Researcher: A binder at this site on the addiction module toxin RelE must cover nonpolar strand residues while satisfying the charged side chains beside them, which are costly to pull out of water.

The target sequence is: MLDIVQTPAFVKNYKKLQKKHYDVLKLKTVITHIVNRDEDILKTRYSDHALTGNWRGYRELHIEKNWLLVYIIIDKELTLVLIRTGSHDDIFKRNNHWQLF

The starting antibody Fv, numbered sequentially along each chain, is: VH: EVQLLESGGGLVQPGGSLRLSCAASGFTFSNYLDSWVRQAPGKGLEWVSSINTRGGNTYYADSVKGRFTISRDNSKNTLYLQMNSLRAEDTAVYYCARLDAFKLNRKHSINVWGQGTTVTVSS VL: QAVLTQPASLSASPGASASLTCTLRSGISVGGNTVYWYQQKPGSPPQYLLRYFSDELKQQGSGVPSRFSGSKDASANAGILLISGLQSEDEADYYCMISPKDDSVFGGGTKLTVL

A model of the two together, with the target as the first chain:
Amino acid sequence: MLDIVQTPAFVKNYKKLQKKHYDVLKLKTVITHIVNRDEDILKTRYSDHALTGNWRGYRELHIEKNWLLVYIIIDKELTLVLIRTGSHDDIFKRNNHWQLF
Amino acid sequence: EVQLLESGGGLVQPGGSLRLSCAASGFTFSNYLDSWVRQAPGKGLEWVSSINTRGGNTYYADSVKGRFTISRDNSKNTLYLQMNSLRAEDTAVYYCARLDAFKLNRKHSINVWGQGTTVTVSS
Amino acid sequence: QAVLTQPASLSASPGASASLTCTLRSGISVGGNTVYWYQQKPGSPPQYLLRYFSDELKQQGSGVPSRFSGSKDASANAGILLISGLQSEDEADYYCMISPKDDSVFGGGTKLTVL
């Protein structure tokens, strides 16, 4: 449906989750909901919401309590960009925000 | 190599209608966004409408909502813009353009433009 | 309150660099937008130069020389097109564009003169 792009930061995050034996099928399931534009499910089950401040334009959801996905859809729903995934602290480190984008 | 060619421009009275066509030739292996962009004489570029070929979603500038309709005929590889209730301020050269999906494993992106077709709305 | 503001004109010498700015209005962050750049010469359609979202998400148009590059200035809320090693054929109008939400907006354009 959408073309999916993974940033280098996301790929690094994903590999870390695999090494920690996270159930990455949960991540694939959420990505499928994003591609299908299942907005009610994303909002109610995953707490999907828009970010603010320096992250304005990006969206965040919770796969689990301390497992986040940050993403953005660009070019009029042409491309889904997977930005980061992991714990809140791993995603929002102060000094890496602008370097990873 | 993708090439785009617009046609269907002309002189029309206010309140009239016109249908623009944009014939595409060549391969596009990825998903793409097709757009109409216009340029009034001596003015800058103004986006008019887009269609996302993967989802079929359409988008319109506020200035044309309700009057213009973008569509595609995939069997003819042709993009259309149906323009109704035309006004003098719609006078412009109309370009079609194609933007490919963003892919990190490609060195170069494709965003090709046609040569334009002129629409003149005048009493 | 234009959504995108570009200076109307800019002059620079052959061999020098030109830095073209595209400032987004308050309420729209450059960080969340891909900035597209186009060149237009008199009597011709626009030509795509490049798009820039981040250093990791950027692409050059086919046939566009590497001396054209995109960047962002977050403190100025602006997209930047840098043209290094200016040549006489770089004299043209330059437009930026962003696509916030369901919209697409062009800047007013900058006329670059190479003296």

Modeller: Every structure and outcome here is a computed prediction, untested by experiment. At the start, the third heavy-chain loop lies against target Asp3, Val5, Leu78 and Thr79, while both chains surround the target loop bearing Asp75, Lys76 and Glu77.

Researcher: Compared with that start, does heavy-chain Asn57→Leu improve binding?

Modeller: No, predicted binding is on a par. Asparagine hydrogen-bonds to target Glu77, whereas leucine finds no lasting partner, so that bond seems dispensable. The start remains the current lead.

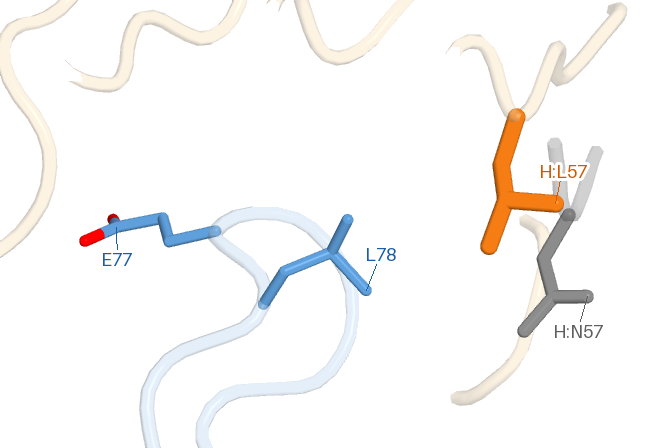
Heavy-chain Asn57→Leu near target Glu77 and Leu78, with the old side chain gray, the new one orange and target residues blue. Here and below, any dashes link polar atoms that lie close in one sampled model; only those that persist from model to model count as bonds in the text.

Researcher: Do heavy-chain Phe102→Glu and light-chain Leu57→Phe make a better binder?

Modeller: No, a far worse one is predicted. Heavy-chain Phe102 rests against target Thr79 and bonds to it through the backbone, while light-chain Leu57 touches target Val81. The variant cannot be placed reliably, and either change could be responsible.

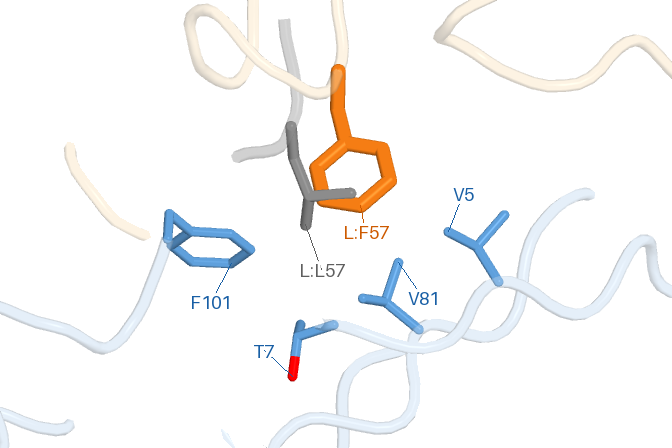
Light-chain Leu57→Phe near target Val5, Thr7, Val81 and Phe101.

Researcher: Do heavy-chain Arg54→Val and Ala101→Tyr hold the target more firmly?

Modeller: No, far less firmly in the prediction. The arginine lies against target Met1, and the alanine against target Asp3 and Leu78. Tyrosine may be too large there, but with paired changes and no dependable pose, that is conjecture.

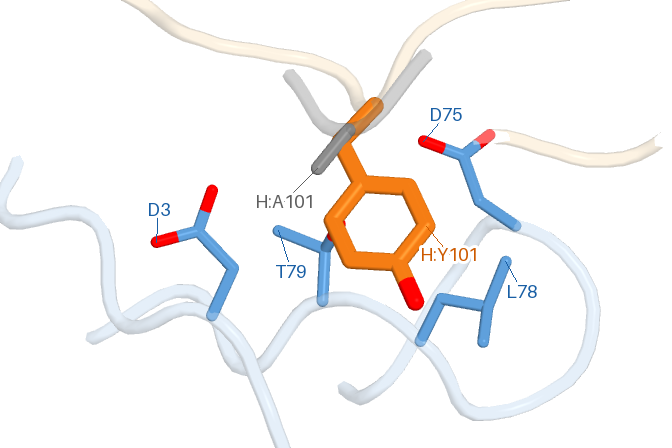
Heavy-chain Ala101→Tyr near target Asp3, Asp75, Leu78 and Thr79.

Researcher: Should I expect heavy-chain Tyr59→Met to boost binding?

Modeller: No, expect a steep decline. Tyrosine lies along target Lys76 and hydrogen-bonds to its backbone. The variant's placement is uncertain, but methionine lacks both ring and hydroxyl, so one or both probably matter.

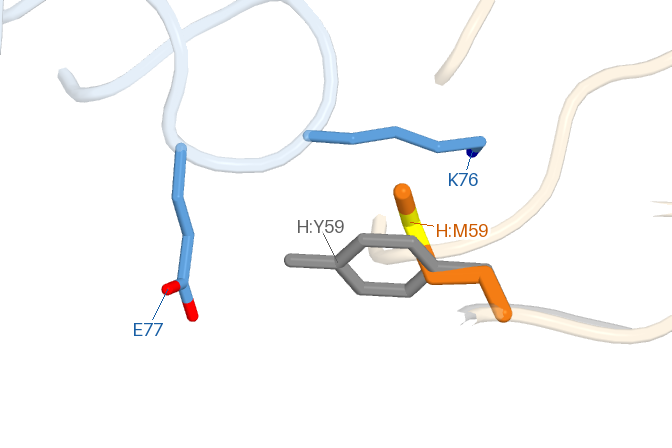
Heavy-chain Tyr59→Met, overlaid on the earlier pose, near target Lys76 and Glu77.

Researcher: Is heavy-chain Phe102→Glu with light-chain Asp103→Glu an upgrade?

Modeller: No, a large predicted downgrade, with no trustworthy pose. Originally the phenylalanine meets target Thr79, and the aspartate's backbone bonds to target Lys76. Both trials replacing this ring with a charge fare badly, which casts suspicion on that change without isolating it.

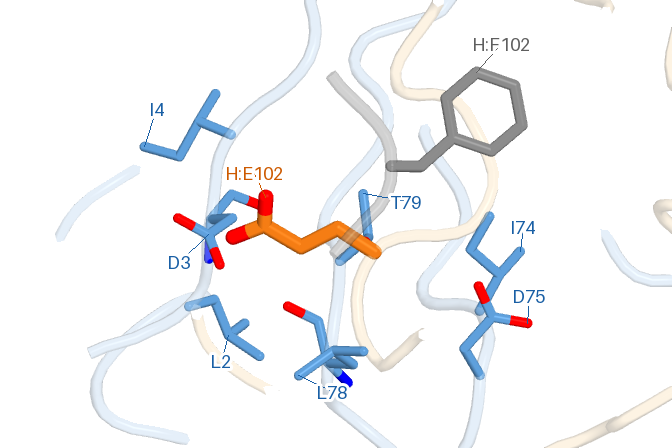
Heavy-chain Phe102→Glu, overlaid on the earlier pose, near target Ile74, Leu78 and Thr79.

Researcher: What is the expected outcome of light-chain Gly32→Ala?

Modeller: Binding is likely improved. Glycine only grazes target Arg56, while alanine settles against target Gly57 and Tyr58, suggesting that its methyl fills a small gap. Heavy-chain Phe102 also reaches target Ile74, although light-chain Arg51 loses its salt bridge to target Asp75. This becomes the current lead.

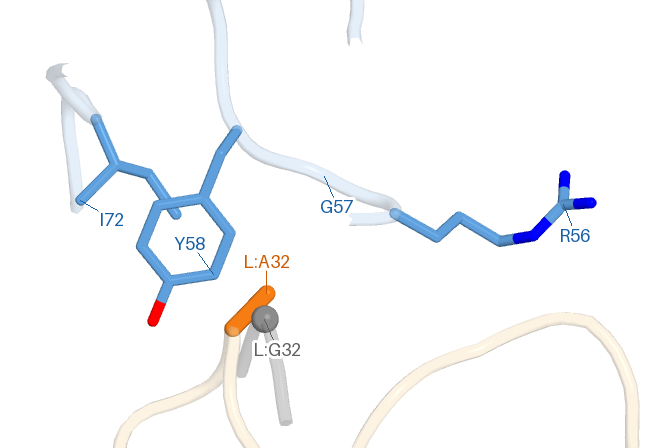
Light-chain Gly32→Ala near target Arg56, Gly57, Tyr58 and Ile72.

Researcher: Against that lead, does heavy-chain Gly55→Arg improve binding?

Modeller: Yes, predicted binding improves greatly, and the change is kept. Glycine has no stable contact, whereas arginine reaches target Met1, Arg37 and Glu77, forming a salt bridge with the glutamate despite the nearby positive charge. Target Asp3 also trades a hydrogen bond with heavy-chain Asn31 for a salt bridge with heavy-chain Arg54. Which difference matters is unclear.

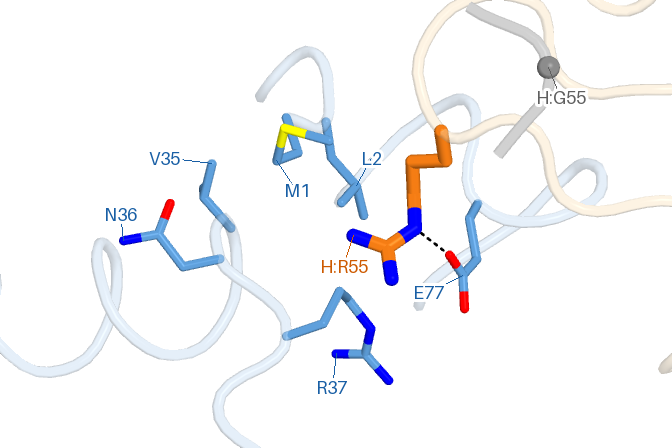
Heavy-chain Gly55→Arg, with the old binder overlaid on the new pose, near target Met1, Arg37 and Glu77.

Researcher: Do heavy-chain Leu33→Glu and Arg55→Lys make a better binder?

Modeller: No, it is modelled as far worse. Glutamate keeps leucine's contact with target Lys76 and adds a salt bridge, but the new lysine holds none of arginine's contacts. Heavy-chain Asn31 and Asn52 also lose bonds to the target backbone. Burying glutamate may cost more than the bridge repays, though neither change is isolated.

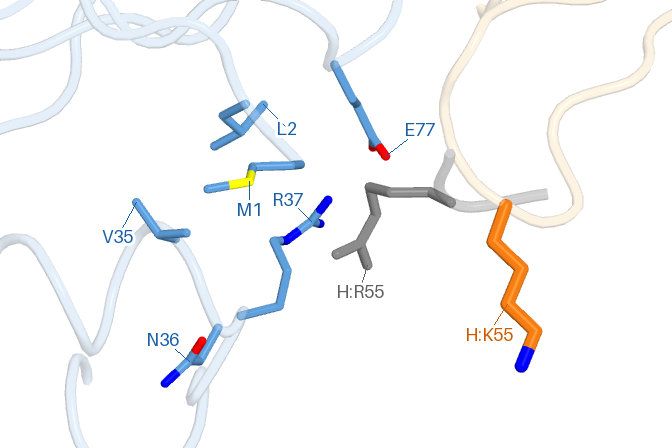
Heavy-chain Arg55→Lys near target Met1, Arg37 and Glu77.

Researcher: Does heavy-chain Arg55→Phe leave the target more firmly bound?

Modeller: No, less firmly, as computed. The ring lies against target Leu2 and Arg37, giving up the salt bridge to target Glu77, and heavy-chain Asn31 lets go of target Leu78. A rigid aromatic group may suit this charged patch poorly.

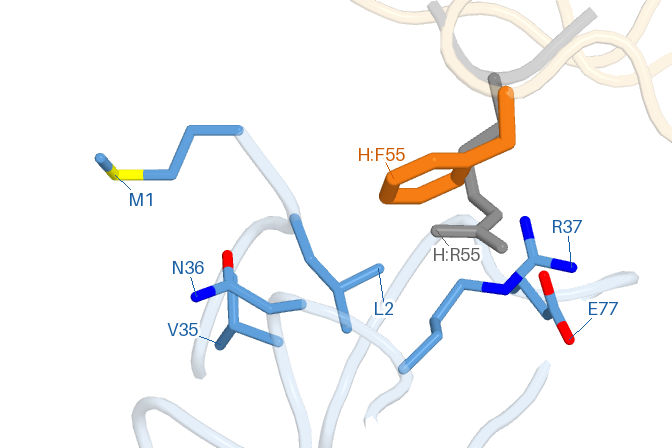
Heavy-chain Arg55→Phe near target Leu2, Arg37 and Glu77.

Researcher: Should I expect a boost from heavy-chain Arg55→Thr?

Modeller: No, expect little change. Threonine merely brushes target Glu77, so arginine's salt bridge appears unnecessary. New hydrogen bonds may compensate, from heavy-chain Arg54 to that glutamate's backbone and from heavy-chain Asn31 to target Asp3. The current lead keeps arginine.

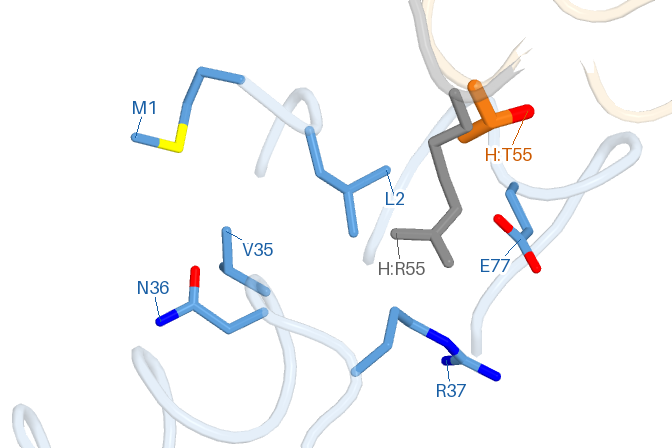
Heavy-chain Arg55→Thr near target Met1, Arg37 and Glu77.

Researcher: Are light-chain Glu56→Val and Lys101→Pro an upgrade?

Modeller: Yes, a predicted upgrade, and both carry forward. Valine touches target Pro8 as glutamate does, perhaps matching its nonpolar ring better. The new proline, like the lysine, hardly meets target Lys76, but neighbouring light-chain Pro100 gains a backbone hydrogen bond to it, possibly through a stiffer loop. The credit cannot be divided.

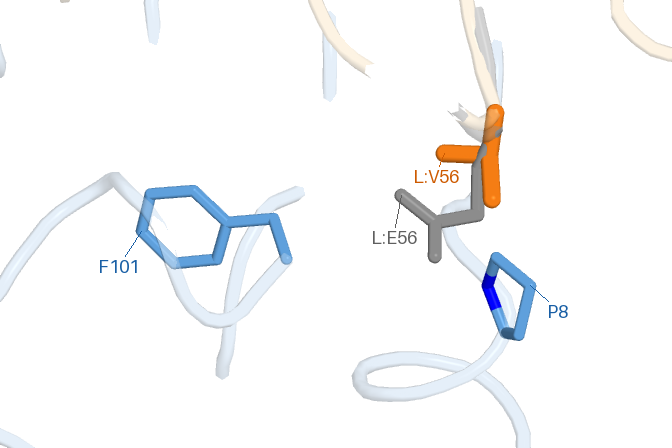
Light-chain Glu56→Val near target Pro8 and Phe101.

Researcher: What is expected from heavy-chain Ser50→Asp with light-chain Pro101→Trp?

Modeller: Binding is likely impaired. Aspartate forms a salt bridge with target Lys76, which serine only skims, and tryptophan stays as peripheral as proline. However, light-chain Ser99 and Pro100 lose their hydrogen bonds to that lysine, which may outweigh the new charge pair.

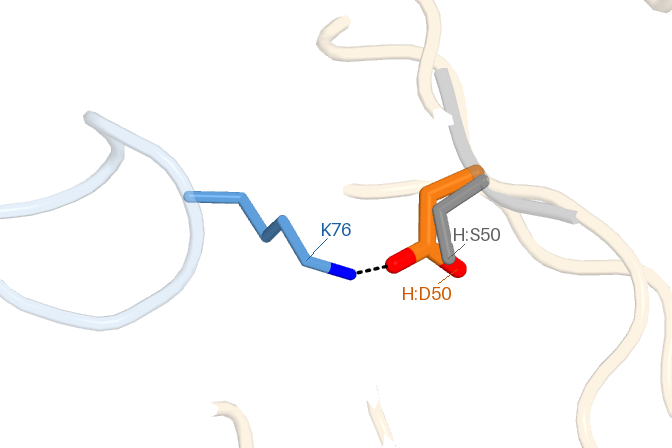
Heavy-chain Ser50→Asp near target Lys76.

Researcher: Do heavy-chain Asn52→Val and light-chain Ala32→Phe improve on the current lead?

Modeller: No, predicted binding declines sharply. Valine cannot reproduce asparagine's hydrogen bonds to the backbone of target Lys76 and Glu77. Phenylalanine meets target Arg56 and Gly57 instead of Gly57 and Tyr58, and light-chain Gly31 loses its backbone bond to that tyrosine. Either disruption could explain the decline.

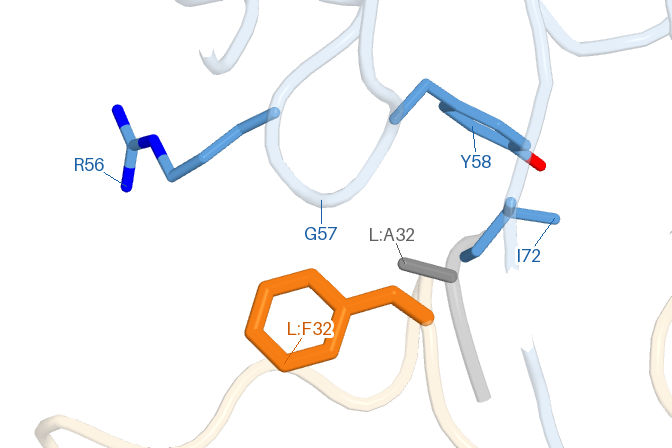
Light-chain Ala32→Phe near target Arg56, Gly57, Tyr58 and Ile72.

Researcher: Does heavy-chain Arg54→Met make a better binder?

Modeller: No, it is predicted to be about the same, so arginine stays. Arginine rests on target Met1, while methionine scarcely reaches it, suggesting that this contact contributes little.

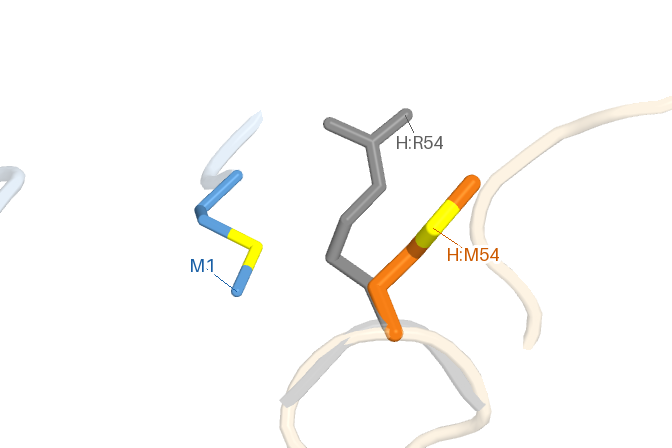
Heavy-chain Arg54→Met near target Met1.

Researcher: Does light-chain Ser104→Phe hold the target more firmly?

Modeller: No, less firmly in the model. Phenylalanine presses against target Lys76, which serine only grazes in the current lead. Other contacts shift, with those to target Val5 from heavy-chain Leu104, Ile74 from heavy-chain Phe102 and Trp98 from light-chain Val30 disappearing. The added bulk may nudge the binder out of position.

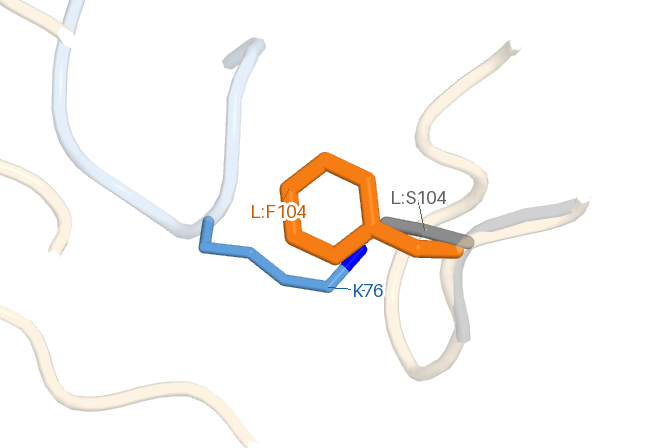
Light-chain Ser104→Phe near target Lys76.

Researcher: Should I expect heavy-chain Ser50→Arg to boost binding?

Modeller: No, expect a decline. Where serine makes little contact, arginine sets a positive charge against target Lys76, and light-chain Ser99 loses its bond to that lysine. The aspartate variant loses this bond too, so a disturbed arrangement may matter alongside repulsion.

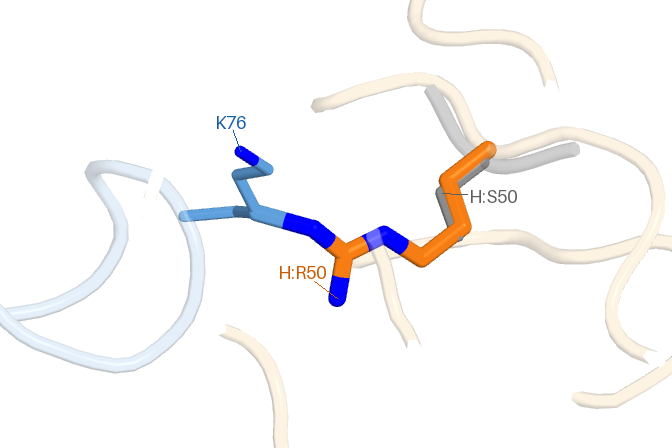
Heavy-chain Ser50→Arg near target Lys76.

Researcher: Is heavy-chain Ser50→Asn with light-chain Ser99→Gly an upgrade?

Modeller: No, a severe predicted downgrade. The heavy-chain serine skims target Lys76, and the light-chain serine hydrogen-bonds to it. Glycine removes that hydroxyl and may loosen the loop, but no reliable pose emerges, and asparagine could share the blame.

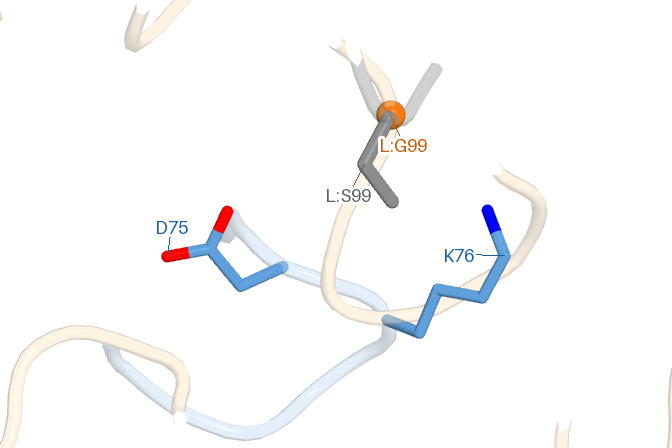
Light-chain Ser99→Gly, overlaid on the earlier pose, near target Asp75 and Lys76.

Researcher: Which variant ranks highest overall?

Modeller: The one combining heavy-chain Gly55→Arg with light-chain Gly32→Ala, Glu56→Val and Lys101→Pro. It is predicted to bind far better than the start, with a confidently modelled interface.

Its sequence is: VH: EVQLLESGGGLVQPGGSLRLSCAASGFTFSNYLDSWVRQAPGKGLEWVSSINTRRGNTYYADSVKGRFTISRDNSKNTLYLQMNSLRAEDTAVYYCARLDAFKLNRKHSINVWGQGTTVTVSS VL: QAVLTQPASLSASPGASASLTCTLRSGISVGANTVYWYQQKPGSPPQYLLRYFSDVLKQQGSGVPSRFSGSKDASANAGILLISGLQSEDEADYYCMISPPDDSVFGGGTKLTVL

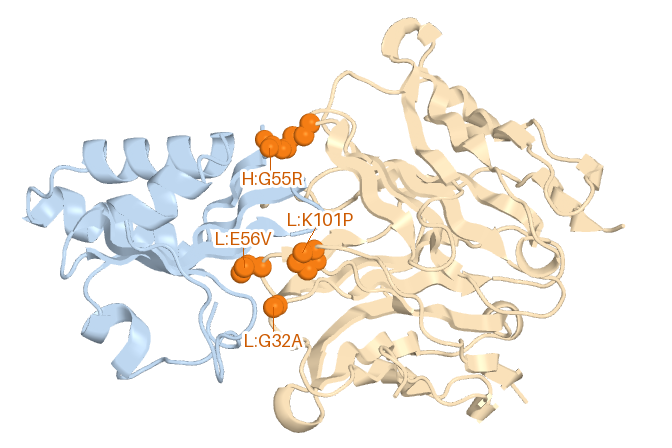
The whole final complex, with the target pale blue, the binder pale orange and side chains differing from the start as orange spheres.

Researcher: What does this target want from a binder?

Modeller: The predictions favor enclosing target Lys76 with heavy-chain Leu33 and Tyr59, plus hydrogen bonds from heavy-chain Asn52, light-chain Ser99 and the nearby light-chain backbone. Along the target strands, they favor retaining nonpolar heavy-chain Ala101, Phe102 and Leu104 and light-chain Leu57, with heavy-chain Lys103 pairing with target Asp3, though none of these is varied alone.

They also favor a small alanine at light-chain 32, arginine or threonine at heavy-chain 55, and light-chain Val56 together with Pro101. Heavy-chain 54 and 57 appear more tolerant. They disfavor methionine at heavy-chain 59, phenylalanine at heavy-chain 55, and extra bulk or charge around target Lys76, where even the variants gaining a salt bridge rank lower.